# Side-chain changes in a minibinder against a YCII-related domain-containing protein

The target was a YCII-related domain-containing protein.

Target sequence: MQQYLLSIYQPDGPTPPPEFLEPIMRNVAAVNEEMQAAGAWVFTAGLHEPSTATVLRLKDEDVLTTDGPYVEGKEHIGGFTVIQAPDLDAALEWGGKLARAITLPIEVRPLRDGTCGG

Starting binder sequence: SKKVKKSLMVVPSQIYAILQKYVPDIKSPEAREILKELGEYMSERANSLTEDNIVEFGRKHFPRVMSEENLEKAIEEVKAFLRQ

Modelled complex:
Amino acid sequence: MQQYLLSIYQPDGPTPPPEFLEPIMRNVAAVNEEMQAAGAWVFTAGLHEPSTATVLRLKDEDVLTTDGPYVEGKEHIGGFTVIQAPDLDAALEWGGKLARAITLPIEVRPLRDGTCGG
Amino acid sequence: SKKVKKSLMVVPSQIYAILQKYVPDIKSPEAREILKELGEYMSERANSLTEDNIVEFGRKHFPRVMSEENLEKAIEEVKAFLRQ
């Protein structure tokens, strides 16, 4: 079964209090439950704000650390779900349900066979 | 009235940013309860949410936590955001 990464992208902005967001996020949770019931769900995680990120880079023989996200832009990844689906069309159908629930862009990318080129 | 084109995740963030400017104590129990009610109101409408829905909610509930002058300013900024 081919795996796909469904990435949710969102604009930068202040984080509303949890009680404001929680009801809105229920629609996303419902889609995740449908994925689980269908056997498509593998893993879901929300990500903290980009300011919590750290970047590690190799410079010569040293690993340097820099606070903040790798790419500074107007949008960032806010969360993701890994699914199993028989083909891209099935994965896009799940992506469409997620897009309707959260009304944010969803990037659907197939996972490689667990190996890193190298 | 027109459906809101903006994401349900973007709309709460921008609405909160605007309200922070105009609600004197946005973290008060009263303001947080109104925000909770707004979240439920928006969730119930999901992709059917309209600008009029948001403005109507604001005019009904937010006078409890801000002046009429600030409410009108907040509404105008929310409208401007939603129309982008």

All structures and effects on binding described here were predicted by computation, and none was measured in a laboratory.

## Helix 1 and the loop before it

The first candidate, S13F in binder helix 1, looked like an upgrade in predicted binding. Ser13 had hydrogen-bonded to the backbone of target Pro14 and rested against Pro16. Phe13 gave up that bond but spread across target Gln10, Pro11, Thr15, Pro16 and Leu21. Elsewhere, binder Met9 gained a backbone hydrogen bond to target Thr103 and binder Gln20 reached target Pro14, while binder Val10 drew away from target Pro11. An aromatic ring probably covered this proline-rich surface better than a small polar group could. S13F was carried forward.

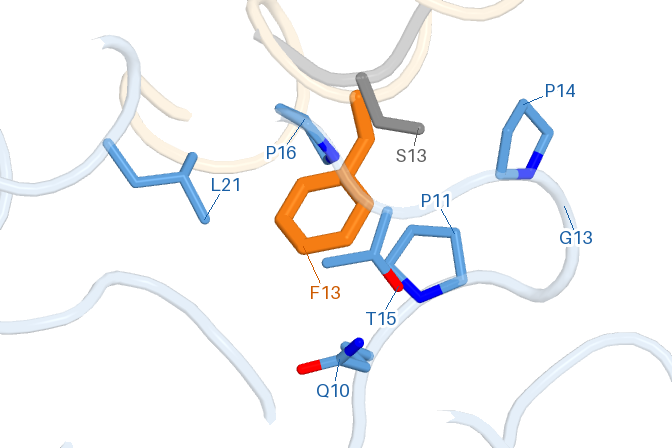
S13F is shown with target Gln10, Pro11, Pro14, Thr15, Pro16 and Leu21, with the old side chain gray, the new one orange and the target's residues blue. Throughout, dashed lines are the polar contacts of just the one model drawn; some don't hold up in repeat predictions, and the text doesn't count them.

The L8E candidate was assessed next, and its predicted binding was far weaker than that of the running best. Leu8, in helix 1, had lain against target Ile24. With glutamate there, the binder could not be placed reliably, so no new contacts could be read. A plausible cause was the cost of moving a charged group out of water and next to a nonpolar surface. Leu8 was kept.

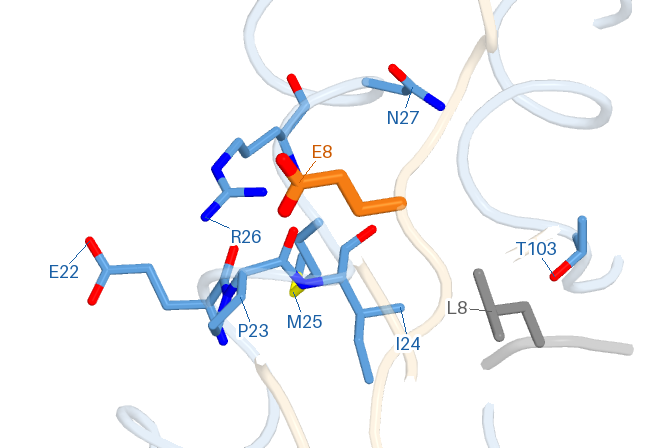
L8E is overlaid on the earlier design's pose, near target Glu22 through Asn27 and Thr103.

With S7G, in the loop before helix 1, the running best was predicted to be matched as a binder. Ser7 had hydrogen-bonded to both the backbone and the side chain of target Thr103, whereas Gly7 only grazed that residue. Those bonds apparently added little net benefit, perhaps because water could satisfy the same groups. The change was not adopted.

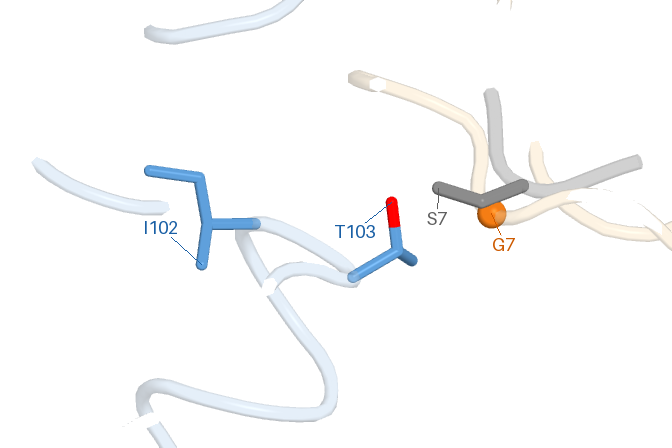
S7G is shown beside target Ile102 and Thr103.

The computed binding call for L8F was no appreciable change. Phe8 lacked the leucine's packing against target Ile24, but its backbone formed a hydrogen bond to target Thr103. Since that packing could be traded away, the earlier loss with glutamate more likely reflected its charge than the missing leucine contact. Leu8 again stayed.

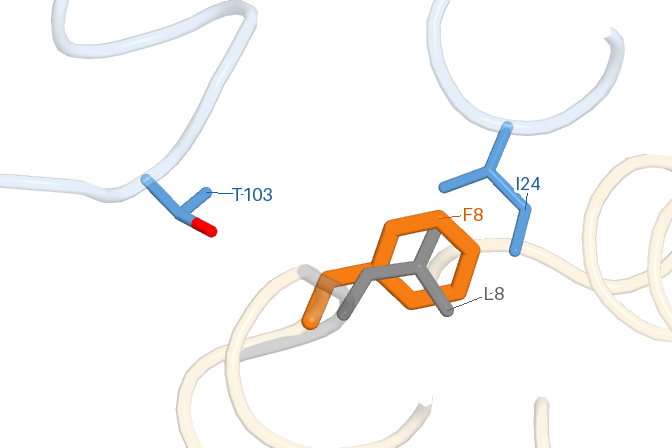
L8F is shown with target Ile24 and Thr103.

The prediction for P12I, in helix 1, was that it greatly strengthened binding. Pro12 had contacted target Phe20, Leu21 and Ile24, while Ile12 sat against target Pro16 and Phe20. Binder Ile15 and Tyr16 also came onto target Phe20, and binder Met9 gained target Leu21 while losing Met25. Binder Ser7 lost a hydrogen bond to target Thr103, and binder Phe13 lost touch with target Thr15.

Proline lacks the amide hydrogen used in helical hydrogen bonding, so its removal may have let helix 1 settle more favorably around target Phe20. The design carrying S13F and P12I became the running best.

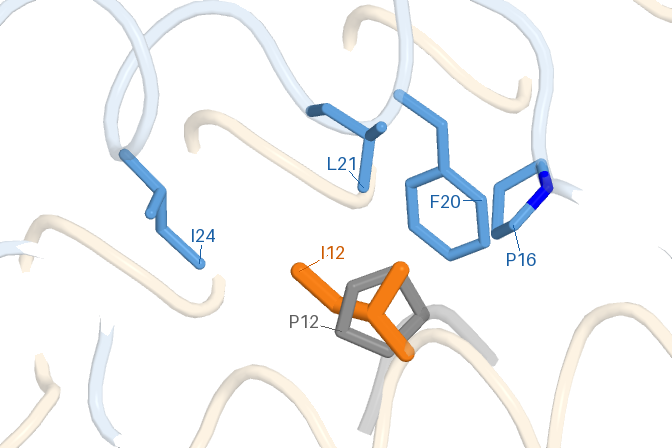
P12I is shown among target Pro16, Phe20, Leu21 and Ile24.

When V10I was introduced in helix 1, the modelled complex was about as tight as before. Val10 had only skimmed target Pro11 and Leu104, and the longer isoleucine packed against both. The added contact brought no clear benefit, and Val10 was retained.

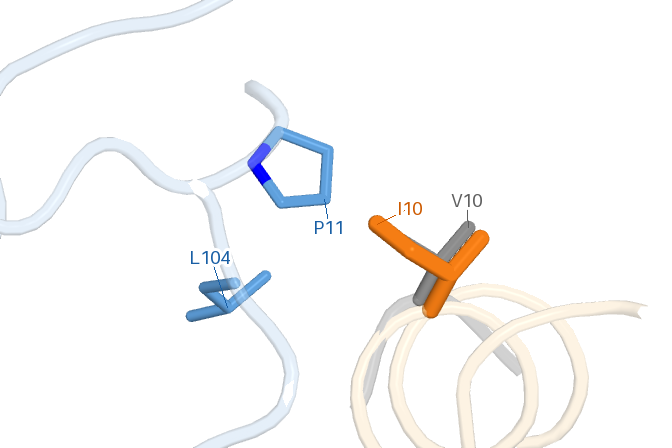
V10I is shown next to target Pro11 and Leu104.

## The nonpolar surface around target Phe20, Leu21 and Ile24

Checked in silico, L38M in helix 2 looked like a wash for binding. Met38 lay against target Phe20 as Leu38 had, while binder Met42 lost its contact with that ring. One flexible nonpolar side chain seemed able to stand in for another here, and the running best was unchanged.

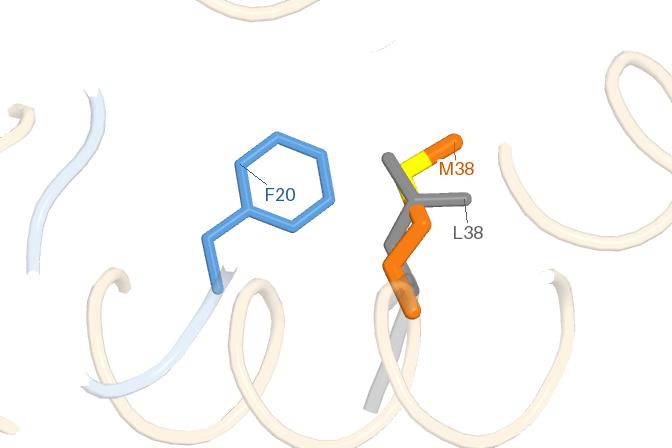
L38M is shown with target Phe20.

For the M9G candidate, predicted binding was weaker than that of the running best. Met9 had reached from helix 1 to target Leu21, Ile24, Ile102 and Leu104, bridging two segments far apart in sequence. Gly9 kept only the backbone hydrogen bond to target Thr103. Binder Phe13 picked up target Leu21 and Leu104, and binder Glu40 no longer sat near the like charge of target Glu22, but these shifts did not make up the difference. The loss probably came from uncovering a hydrophobic patch, possibly compounded by glycine's tendency to loosen helices. Met9 was kept.

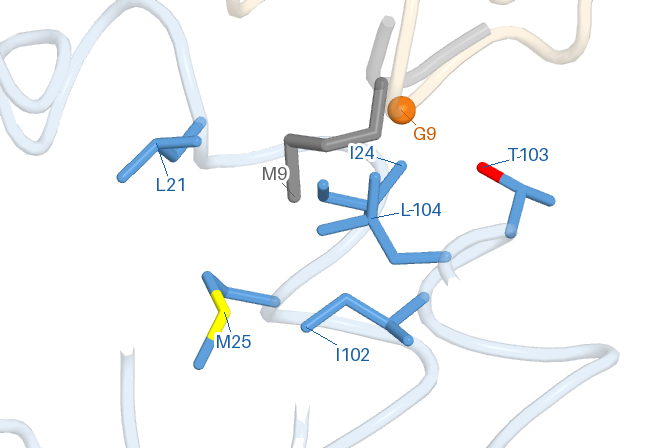
M9G is shown with target Leu21, Ile24, Met25, Ile102, Thr103 and Leu104.

A design carrying I12Y was expected to bind about as well as the running best. Ile12 had touched target Pro16 and Phe20, whereas Tyr12 touched Phe20, Leu21 and Ile24. Binder Met9 lost target Leu21, and binder Ile15 lost target Phe20. Tyrosine thus had the same partners as the original proline yet performed like isoleucine. This suggested that the earlier gain owed more to removing proline than to a particular side-chain contact. Ile12 remained.

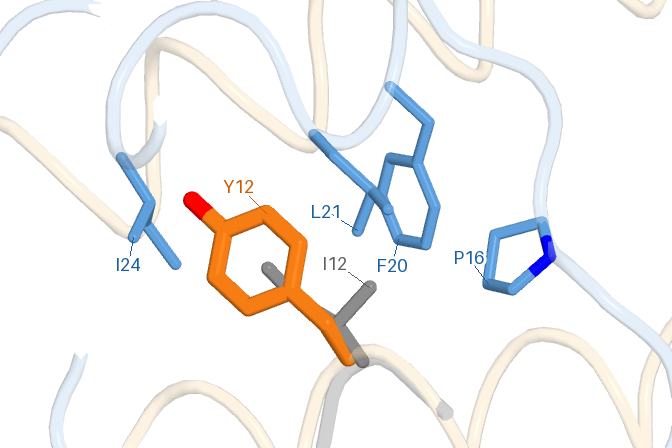
I12Y is shown among target Pro16, Phe20, Leu21 and Ile24.

For M9F, the predicted effect on binding was essentially nil. Phe9 preserved all of the methionine's contacts and added target Gln10 and Pro11, although binder Phe13 lost Gln10. Binder Leu8 gained a backbone hydrogen bond to target Thr103, and binder Val10 and Ile12 met target Pro11 and Leu21, respectively. Read alongside M9G, this implied that the position needed nonpolar bulk and that methionine already supplied enough. The change was set aside.

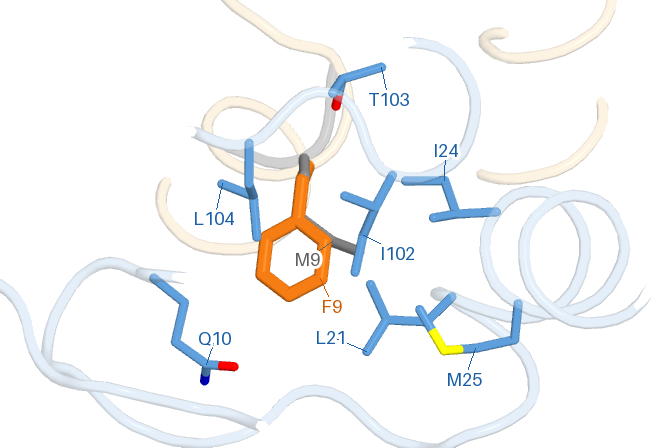
M9F is shown with target Gln10, Leu21, Ile24, Met25 and Ile102 through Leu104.

## Along the target from Gln10 to Pro23

The prediction for E40H, in helix 2, was that it left binding about the same. Glu40 had been close to the similarly charged target Glu22. His40 instead hydrogen-bonded to Glu22 and leaned on target Pro23. The chemistry looked more favorable, so the contacts did not explain the flat result. Glu40 was retained.

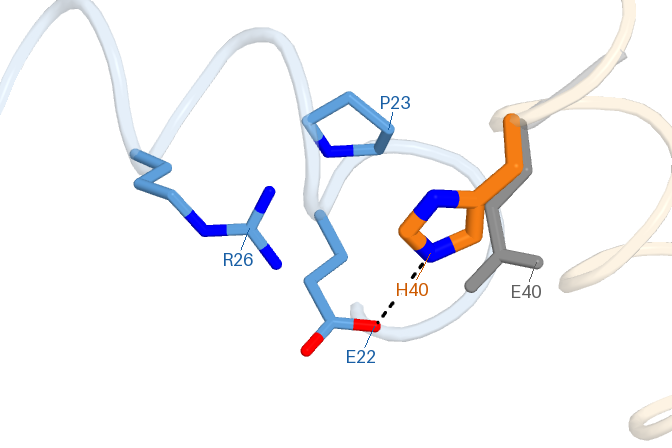
E40H is shown near target Glu22, Pro23 and Arg26.

When Y16I was made in helix 1, the computed complex was neither clearly tighter nor weaker. Tyr16 had covered target Pro14, Thr15, Pro16, Pro17 and Phe20. Ile16 held all of these except Thr15, while binder Ala17 lost contact with target Pro14. Nonpolar coverage of the prolines appeared sufficient without the ring or hydroxyl. Tyr16 stayed in the running best.

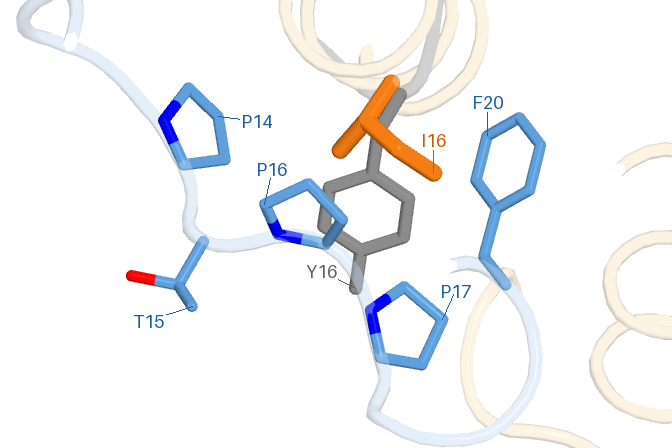
Y16I is shown alongside target Pro14 through Pro17 and Phe20.

In silico, L35M in helix 2 came out about even for binding. Both Leu35 and Met35 nestled against target Pro17 and Phe20, consistent with an exchange between hydrophobic residues of similar size. The change was not carried forward.

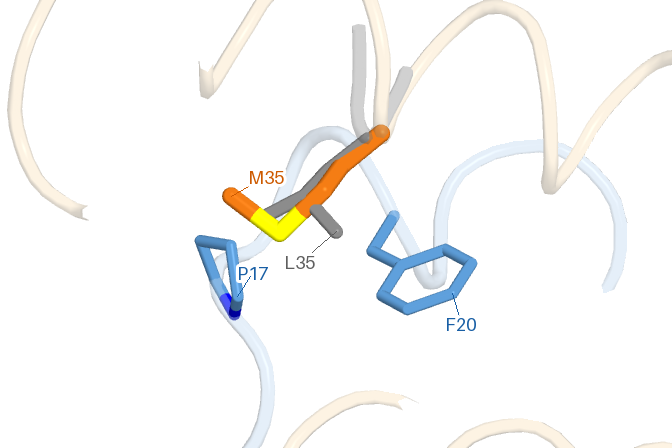
L35M is shown with target Pro17 and Phe20.

The G39F candidate, also in helix 2, had far weaker predicted binding than the running best. Gly39 had made only glancing contact with target Phe20 and Pro23. Phe39 pressed against Phe20, and binder Arg32 and Lys36 joined it there. In helix 1, however, Ile12 lost target Pro16 and Phe20 and Ile15 lost Phe20, although binder Phe13 regained target Thr15. Glycine probably left room for the target's ring to sit between the binder helices, and filling that space appeared to displace it from helix 1. Gly39 was kept.

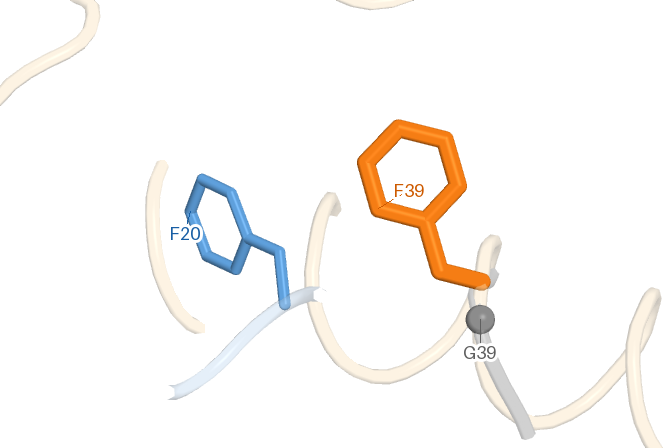
G39F is shown beside target Phe20.

With F13Y, the running best was predicted to be equalled as a binder. Phe13 had packed against target Gln10, Pro11 and Pro16. Tyr13 kept the proline contacts and met Gln10 through a hydrogen bond instead. The shared aromatic ring seemed to be what mattered, with the new bond perhaps only repaying the cost of taking the hydroxyl out of water. Phe13 remained.

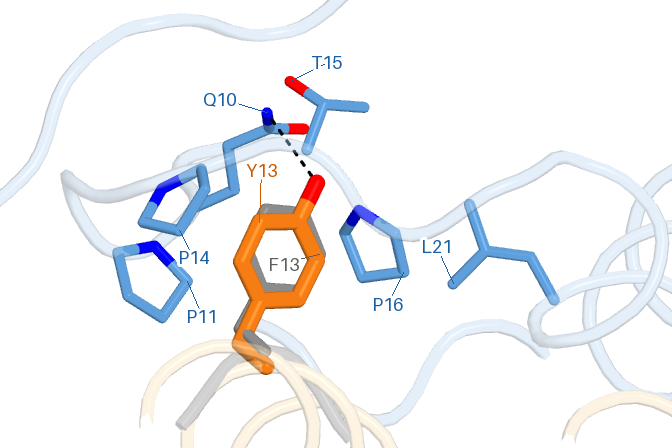
F13Y is shown with target Gln10, Pro11, Pro14, Thr15, Pro16 and Leu21.

The computed call for L38A was no real change in binding. Ala38 still reached target Phe20 despite being much shorter than leucine. Because leucine, methionine and alanine all performed alike, side-chain length appeared to matter little at this helix 2 position. Leu38 was retained.

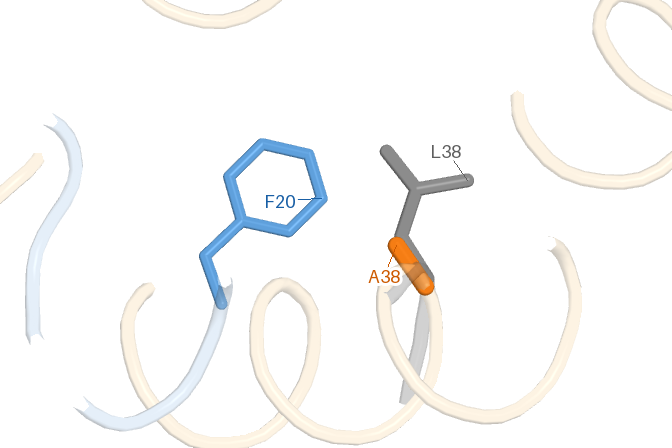
L38A is shown next to target Phe20.

## The interface as a whole

The best design overall carried S13F and P12I. It was predicted to bind far better than the starting design, and its interface was modelled with confidence.

Final binder sequence: SKKVKKSLMVVIFQIYAILQKYVPDIKSPEAREILKELGEYMSERANSLTEDNIVEFGRKHFPRVMSEENLEKAIEEVKAFLRQ

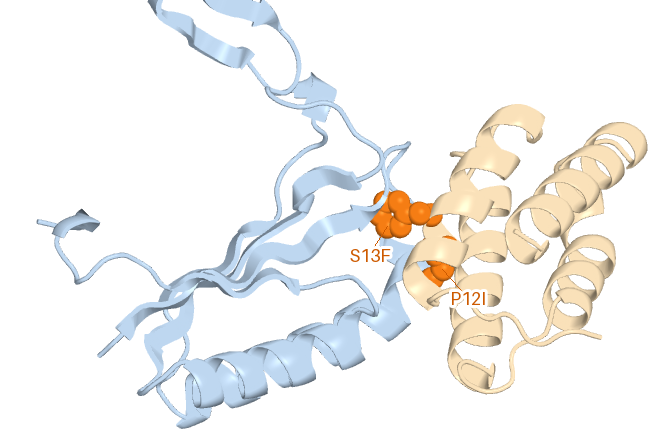
The whole final complex is shown with the target pale blue, the binder pale orange and the side chains changed by P12I and S13F as orange spheres.

The predictions favored a binder that laid a nonpolar helical face over the target's proline-rich stretch and enclosed target Phe20 between two helices. Binder positions 9, 12 and 13 had the clearest roles. Position 9 called for a large hydrophobic side chain, methionine or phenylalanine, spanning target Leu21, Ile24, Ile102 and Leu104. Position 12 did best with isoleucine or tyrosine in place of proline, and position 13 with an aromatic ring against target Pro11 and Pro16.

Around that core, the predictions favored an uncharged, nonpolar residue at binder position 8 and the space left by glycine at position 39. Binder positions 10, 16, 35 and 38 accepted the nonpolar alternatives tried, and removing or adding hydrogen bonds at positions 7 and 40 made little difference. The features to avoid, on these predictions, were a negative charge at binder position 8, a missing side chain at 9, proline at 12, a small polar residue at 13 and a bulky ring at 39.